# An antibody Fv against 7,8-dihydroneopterin aldolase

The site on this Betaproteobacteria enzyme, 7,8-dihydroneopterin aldolase, posed a problem of mixed chemistry. Hydrophobic side chains lay among charged and polar ones, across helices, loops and the C-terminal tail. A binder had to cover the greasy parts without leaving polar groups buried and unpaired.

Target: MRTAVRLKGLQLYAYHGLIAEERSLGQRFIFDVSCQLSEVCSHDDDQLQHSVGYDTLAEGISNISASEKFNTLEALAEAIARLLLFRHAAIESIDVSVTKHSPPMPFISEAASVEVSLGRAEMSRAS

Starting design: VH: EVQLQQSGPELVKPGASVKMSCKASGYDFTKLEMHWVKQKPGQGLEWIGYIDPGTGETKYNEKFKGKATLTSDKSSSTAYMELSSLASEDSAVYYCARGSYLFVFAYWGQGTLVTVSA VL: NIMMTQSPSSLAVSAGEKVTMSCKSSQSLDEGNYFDLGMAWYQQKPGQSPKLLIYWASSRYSGVPDRFTGSGSGTDFTLTISSVQAEDLAVYYCHQNLTESTFGGGTKLEIK

Computed backbone of the complex, before any changes:
């Protein structure tokens, strides 16, 4: 049995971006996370030690976003992915999506988004 | 904007004690550790320890146990370090540095110069 | 404690040259759950506080020019400046913060 845990649509106000207005005025960011857990036979012990709590995922994202400023959504998404894998041994792989709705570009679009996918084996930077 | 403002320079005599401060702003003071780092003139960086302002928990480099005492005041968002039994080898610049969930020190104070006159 | 050893202790180069400096840890920083997450490089210009350049061994911190590159893993780490500029005059420190923080001894970079 393979289990996925997802946190969808976490909205945080933050100051990430390259443009001075983004870094001083801030904007709303939307976070989506999908965790693939280590393979298990059943969930009949009904405990989080083989799973991940949704509030713990949200807290991790909120802490990173509040304590640091990133220039790019790619860097922010990677930092979230690596930290959550580091903190939660039950996660085998993770997908992190970061979205901003009013991207500062000379075009009209609904949103701009970045998704990072990271497995536990890829955490090593051996080359 | 995160800022760490340290107290001014200290000129002290051997055997005395000094207490310096690091006032934090621009973030929740209780959420992240405050680290302290020593730098003797013309020398490298040496970690002293940290305090968790949320819990009051401390951790010290063994070399500085008994020398340094770390405290904090949540209401003023200020971390403190007291150095006791000062000697010439304690003459240094002392930095505060904010911890991070990235395991790095991205924000540093301007440093407090301590001079122990022989 | 994990010791961090830097080399060389100092070097001097002309503006525009490539510079490489080394940091070695006494224990692997890529073992267990750490994945080099505690490995960083700092720049300290004369009379200033240290400034974070590289985190997690190879990730460039916000505002750091792309001429600065961190590489390596485990026990061997390298900071490279691809084309040195006059404002790069500084001492460079490696740092690990896995359990107890330790810094390397520093590499002093001078511009001829």
């Amino acid at each position: 049995m393979r289990t996925a845990v997802r946190l969808k649509g976490l909205q945080l106000y933050a100051y990430h971006g390259l443009i001075a207005e983004e870094r001083s005025l801030g904007q709303r960011f939307i976070f989506d996370v999908s965790c693939q857990l280590s393979e298990v036979c059943s969930h009949d012990d009904d405990q989080l030690q083989h799973s991940v709590g949704y509030d713990t995922l949200a807290e991790g994202i909120s802490n990173i976003s509040a304590s640091e400023k990133f220039n790019t959504l790619e860097a922010l998404a990677e930092a979230i992915a690596r930290l959550l894998l580091f903190r939660h041994a039950a996660i085998e792989s993770i997908d992190v999506s970061v979205t901003k709705h009013s991207p500062p570009m000379p075009f009209i679009s609904e949103a701009a988004s970045v998704e990072v996918s990271l497995g536990r084996a890829e955490m090593s930077r051996a080359s | 904007e995160v800022q760490l403002q340290q107290s001014g320079p200290e000129l002290v005599k051997p055997g005395a004690s000094v207490k310096m401060s690091c006032k934090a702003s621009g973030y929740d003071f209780t959420k992240l550790e405050m680290h302290w780092v020593k730098q003797k003139p013309g020398q490298g960086l040496e970690w002293i320890g940290y305090i968790d302002p949320g819990t009051g928990e401390t951790k010290y480099n063994e070399k500085f146990k008994g020398k340094a005492t770390l405290t904090s005041d949540k209401s003023s968002s200020t971390a403190y370090m007291e150095l006791s039994s000062l000697a010439s080898e304690d003459s240094a610049v002392y930095y505060c540095a904010r911890g991070s969930y990235l395991f790095v020190f991205a924000y540093w104070g301007q440093g407090t110069l301590v001079t122990v006159s022989a | 404690n994990i010791m961090m050893t830097q080399s060389p202790s100092s070097l001097a180069v002309s503006a525009g040259e490539k510079v490489t400096m080394s940091c070695k840890s006494s224990q692997s920083l890529d073992e267990g759950n750490y994945f080099d997450l505690g490995m960083a490089w700092y720049q300290q210009k004369p009379g200033q506080s240290p400034k974070l350049l590289i985190y997690w061994a190879s990730s460039r911190y916000s505002g750091v020019p792309d001429r600065f590159t961190g590489s390596g893993s485990g026990t061997d780490f390298t900071l490279t400046i691809s084309s040195v500029q006059a404002e790069d005059l500084a001492v460079y420190y490696c740092h690990q913060n896995l359990t107890e923080s330790t810094f390397g001894g520093g590499t002093k970079l001078e511009i001829k």

All structures and changes in binding came from computational prediction, and none was measured at the bench. Numbering ran sequentially along each chain, without an antibody scheme. Binder residues are marked VH or VL, and unmarked residues belong to the target. Each variant was made from, and compared with, the working design, meaning the best one so far.

## The helical face and its margins

Per the model, F to L at VH position 103, in CDR-H3, moved binding neither up nor down. The phenylalanine had rested against L83 and F86, while leucine reached only F86. A smaller hydrophobic side chain apparently sufficed, but the working design stayed unchanged.

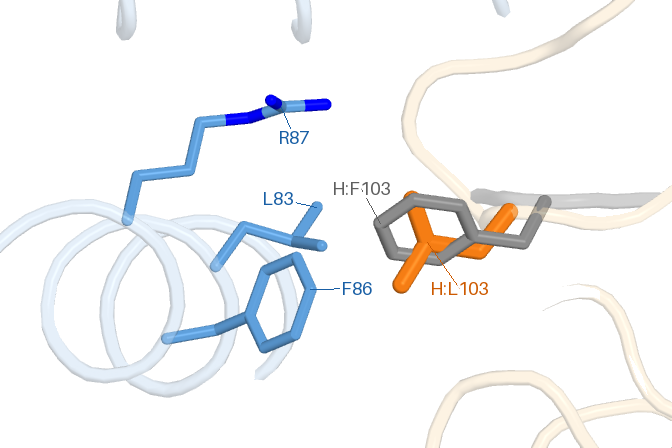
F to L at VH position 103 beside L83, F86 and R87, with the old side chain gray, the new one orange and target residues blue. Throughout, dashed lines are the polar contacts of just the one model drawn; the text goes by what most predictions agree on, which may be fewer bonds.

With D to E at VL position 30, in CDR-L1, predicted binding held steady. Aspartate had hydrogen-bonded to S124 in the tail, and the longer glutamate found no lasting partner. That bond seemed dispensable in this design. The substitution was not kept.

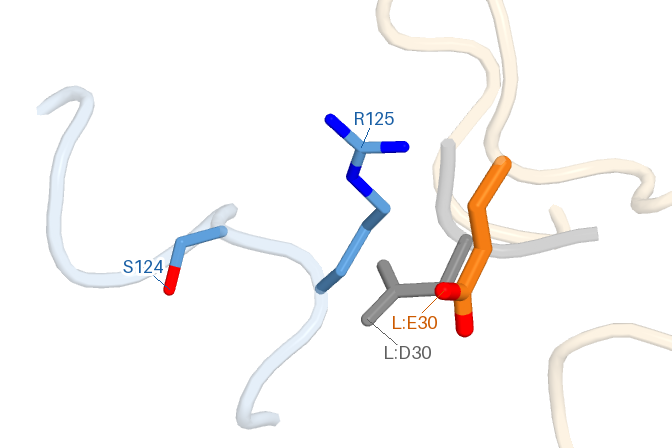
D to E at VL position 30, with S124 and R125.

The computed result for L to M at VH position 32, in CDR-H1, was a setback. Leucine had only grazed S67, and methionine made no persistent contact. So small a change did not explain the loss, although branched leucine may have supported the loop better.

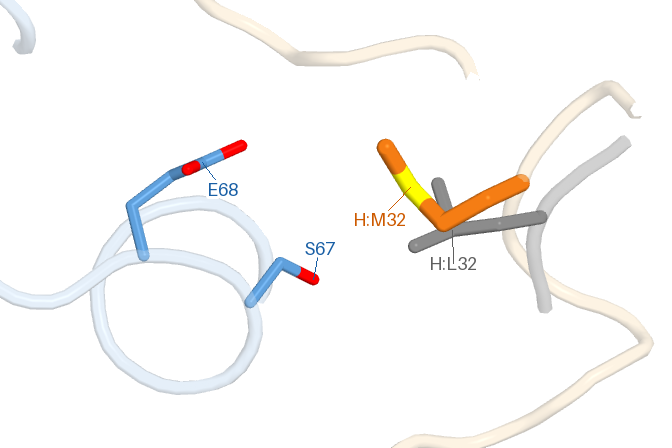
L to M at VH position 32, with S67 and E68.

The variant with Y to H at VH position 101, in CDR-H3, was predicted to bind about as well as the working design. Tyrosine had lain across N63, I64 and S67, whereas histidine touched only N63. The larger ring's extra coverage appeared to add little at this stage, though tyrosine stayed.

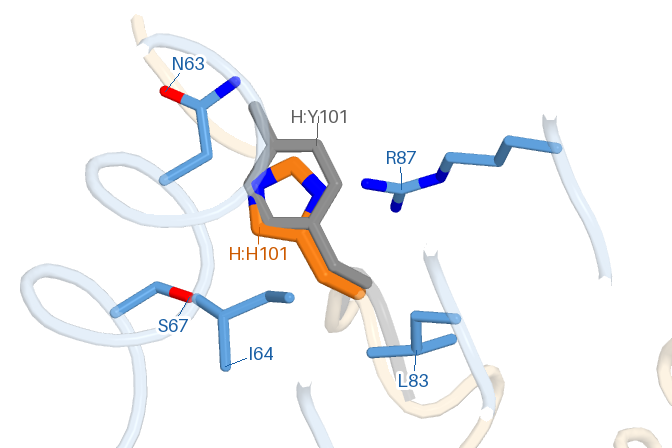
Y to H at VH position 101, with N63, I64, S67, L83 and R87.

In the model, combining E to R at VH position 33, F to L at VH position 103 and Y to R at VL position 61 moved binding downward. VH L103 still met L83 and F86. Neither arginine found a new partner: VH position 33 stayed off the target, and VL position 61 still just brushed E68. Elsewhere, VH R98 lost its salt bridge to E68 and its hydrogen bond to the S67 backbone, and VH S100 lost its bond to E68. Since the leucine alone had been neutral, the added positive charges were the likelier cause.

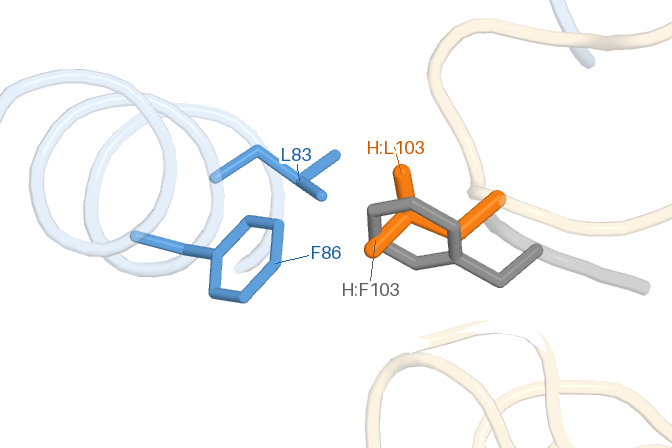
F to L at VH position 103, with L83 and F86.

## CDR-L2 and the tip of CDR-H3

With D to N at VL position 36, S to Y at VL position 62 and E to G at VL position 100, predicted binding improved. In CDR-L2, VL S62 had hydrogen-bonded to R23 and N71. Tyrosine instead bonded to the Y15 backbone and packed against R23, K69 and F70, a setting suited to a ring with a polar tip. VH Y101 also gained packing and a backbone hydrogen bond with E68.

The other two substitutions removed negative charges. VL position 36 gave up a faint contact with R125, and VL position 100 touched the target steadily in neither form. The tyrosine offered the clearest explanation, but credit could not be divided. All three were carried into the new working design.

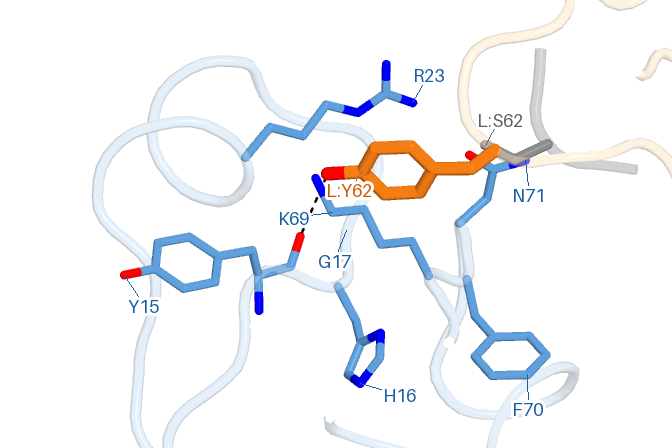
S to Y at VL position 62, with Y15, R23, K69, F70 and N71 among the residues drawn.

On this background, the computed result for F to L at VH position 103 was an improvement. Leucine gave up the ring's contacts with L83 and F86. Meanwhile, VL F35 gained packing on F86, and VL D30 gained packing and a hydrogen bond with S124. The smaller side chain may have let CDR-L1 settle closer, a benefit that seemed to depend on the VL substitutions, given the earlier neutral result. The leucine joined the working design.

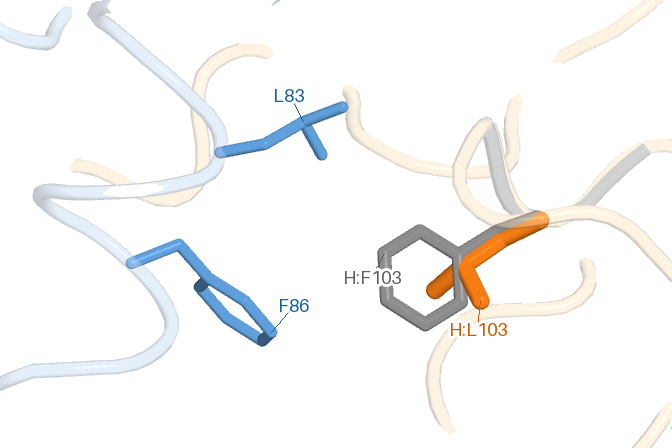
F to L at VH position 103, with L83 and F86.

The variant with Y to G at VL position 62 was predicted to be a far worse binder than the working design. Glycine lost the bond to Y15 and all packing on R23, K69 and F70, and the Fv shifted on the target. VH Y101 let go of E68, and VH L102 of F70. New contacts, including a salt bridge from VH R98 to E68, did not compensate. This single substitution suggested that the tyrosine anchored the pose.

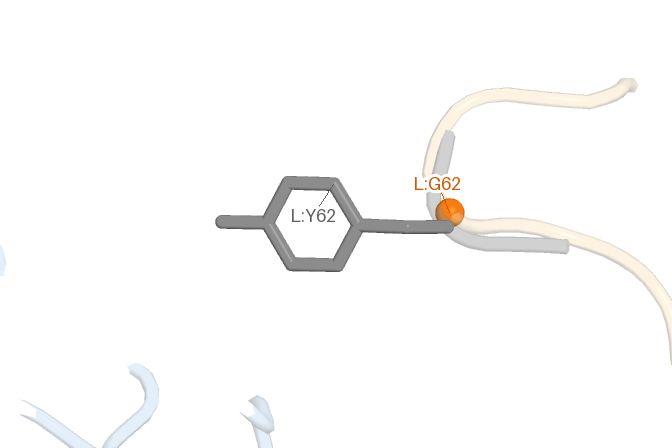
Y to G at VL position 62, with the old binder laid onto the new pose and no target residue close enough to draw.

## The polar patch at N63, S67 and E68

Per the model, K to H at VH position 31, R to H at VH position 98 and L to D at VL position 98 together sent binding sharply downward. VH K31 had hydrogen-bonded to N63, and VH R98 to the S67 backbone. The shorter histidines kept neither bond, with VH H31 merely skimming E59 and N63. In CDR-L3, aspartate lost leucine's light contact with F86, and VL D30 also came off S124. Lost reach and a charge near a hydrophobic patch were both plausible causes, and the variant was dropped.

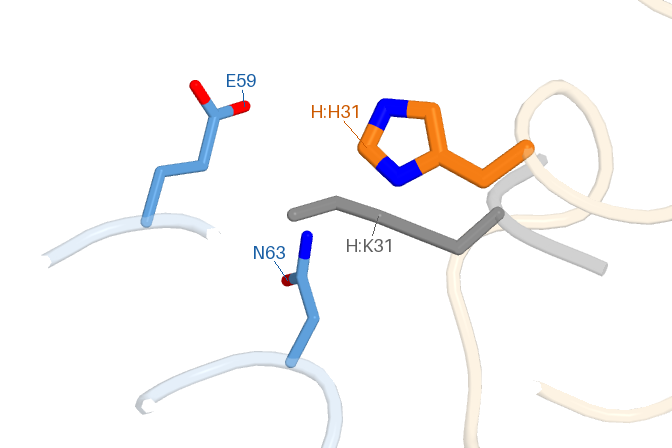
K to H at VH position 31, with E59 and N63.

With S to H at VH position 100, in CDR-H3, predicted binding deteriorated greatly. Serine had scarcely touched E68, while histidine packed on S67 and hydrogen-bonded to its backbone and to E68. However, VH K31 lost N63, and VH Y101 lost both its packing and its backbone bond with E68. The ring seemed to win its own contacts by displacing more useful ones.

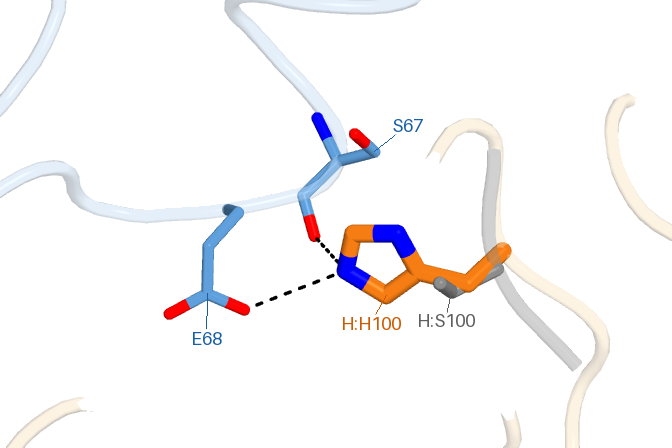
S to H at VH position 100, with S67 and E68.

## The CDR-L1 and heavy-chain flanks

The computed result for D to N at VL position 30, L to F at VL position 37 and Y to K at VL position 55 was a large setback. Asparagine stayed against S124, bonding to its backbone, and phenylalanine extended leucine's contact with F86 to R82 and L83. In the framework, lysine lost tyrosine's light contacts with F70, A75 and R125. VH K31 also lost N63, and VH Y101 lost I64 and its bond to E68. Added bulk or the new charge near R125 may have unseated the heavy chain, but neither was tested alone.

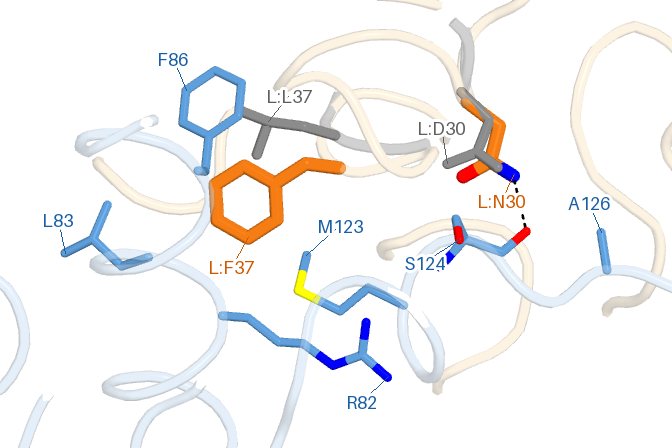
D to N at VL position 30 and L to F at VL position 37, with R82, L83, F86 and S124, the old binder laid onto the new pose.

The variant with Y to Q at VH position 101, Y to R at VH position 107 and D to G at VL position 30 was predicted to bind far worse than the working design. Glutamine kept most of tyrosine's contacts and added hydrogen bonds to R87. Arginine lost a marginal contact with K69, a like charge, and glycine lost S124. The pose moved, pulling VL N33 from M123 and VL F35 from R82 and R125. No single substitution could be blamed, but the new bonds evidently did not offset a loosened CDR-L1.

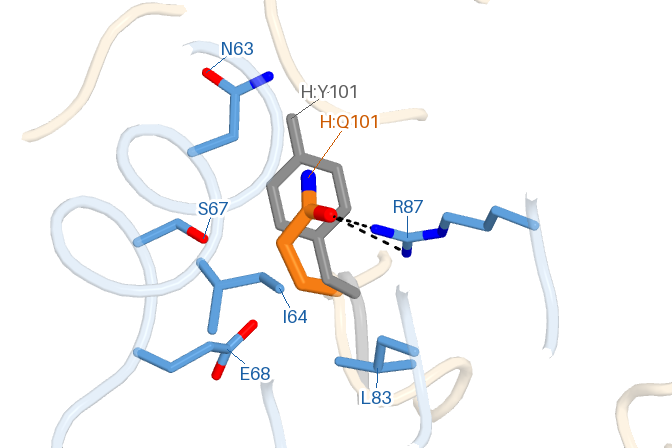
Y to Q at VH position 101, with N63, I64, S67, E68, L83 and R87.

In the model, F to L at VL position 35 moved binding steeply downward. This CDR-L1 ring had packed against R82, F86, M123 and R125, linking helix and tail. Leucine managed only a backbone hydrogen bond to R82 and packing on A126. VL D30 lost S124, and VL W56 lost its packing on R125. A broad, flat side chain seemed necessary to span this surface.

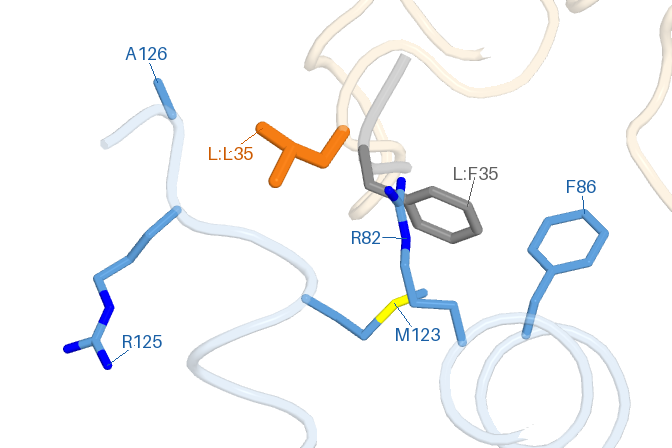
F to L at VL position 35, with R82, F86, M123, R125 and A126.

With L to F at VH position 32, predicted binding deteriorated markedly. Phenylalanine packed on S67, which leucine had only grazed, but VH K31 and VH R98 lost their bonds to N63 and the S67 backbone. Together with the methionine result, this suggested that leucine's shape helped position its neighbours.

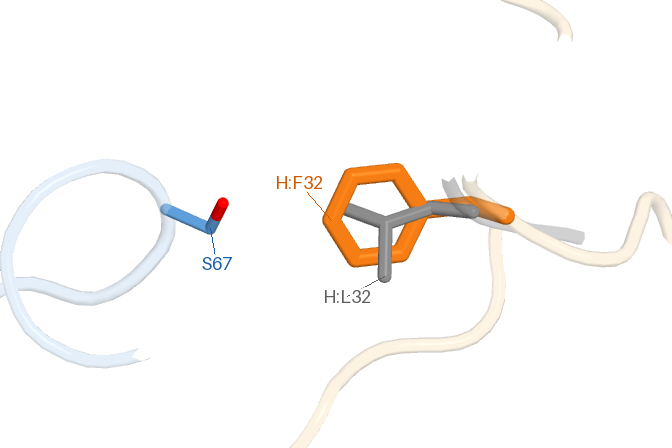
L to F at VH position 32, with S67.

The computed result for D to Q at VL position 30 was a setback. Glutamine bonded to the S124 backbone but lacked aspartate's packing there, and VL F35, VL W56 and VL S59 lost contacts with R125. Glutamate had been tolerated earlier, so the negative charge near this arginine may have mattered more than length, although the backgrounds differed.

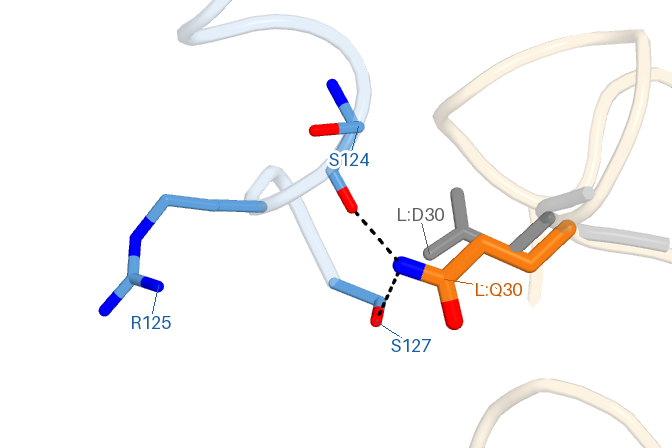
D to Q at VL position 30, with S124, R125 and S127.

## What the target wants

The best design overall carried F to L at VH position 103, with D to N at VL position 36, S to Y at VL position 62 and E to G at VL position 100. It was predicted to bind far better than the starting design, with a confidently modelled interface.

Final design: VH: EVQLQQSGPELVKPGASVKMSCKASGYDFTKLEMHWVKQKPGQGLEWIGYIDPGTGETKYNEKFKGKATLTSDKSSSTAYMELSSLASEDSAVYYCARGSYLLVFAYWGQGTLVTVSA VL: NIMMTQSPSSLAVSAGEKVTMSCKSSQSLDEGNYFNLGMAWYQQKPGQSPKLLIYWASSRYYGVPDRFTGSGSGTDFTLTISSVQAEDLAVYYCHQNLTGSTFGGGTKLEIK

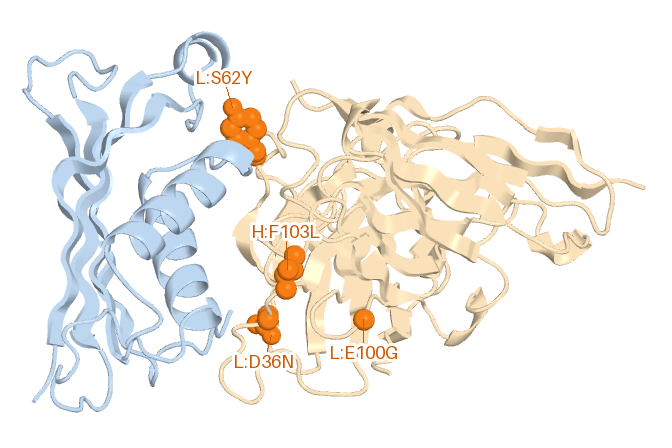
The final complex, with the target pale blue, the binder pale orange and side chains that differ from the start as orange spheres.

The predictions favored two aromatic anchors: VL Y62 against Y15, R23, K69 and F70, and VL F35 between the F86 helix and the tail. VL W56 covered A79, R82, L83 and R125, while VL S58 and VL S59 hydrogen-bonded to R125, though these three were never varied. An acidic side chain appeared preferable at VL position 30.

On the heavy chain, the predictions favored keeping the long donors VH K31 and VH R98 for N63 and the S67 backbone, with VH Y101 and VH L102 against E68. They preferred a small residue at VH position 100, leucine at VH position 32 and, once the VL substitutions were present, leucine at VH position 103. They argued against shrinking either anchor or crowding S67 with new rings, since contacts gained at one residue repeatedly came at the expense of its neighbours.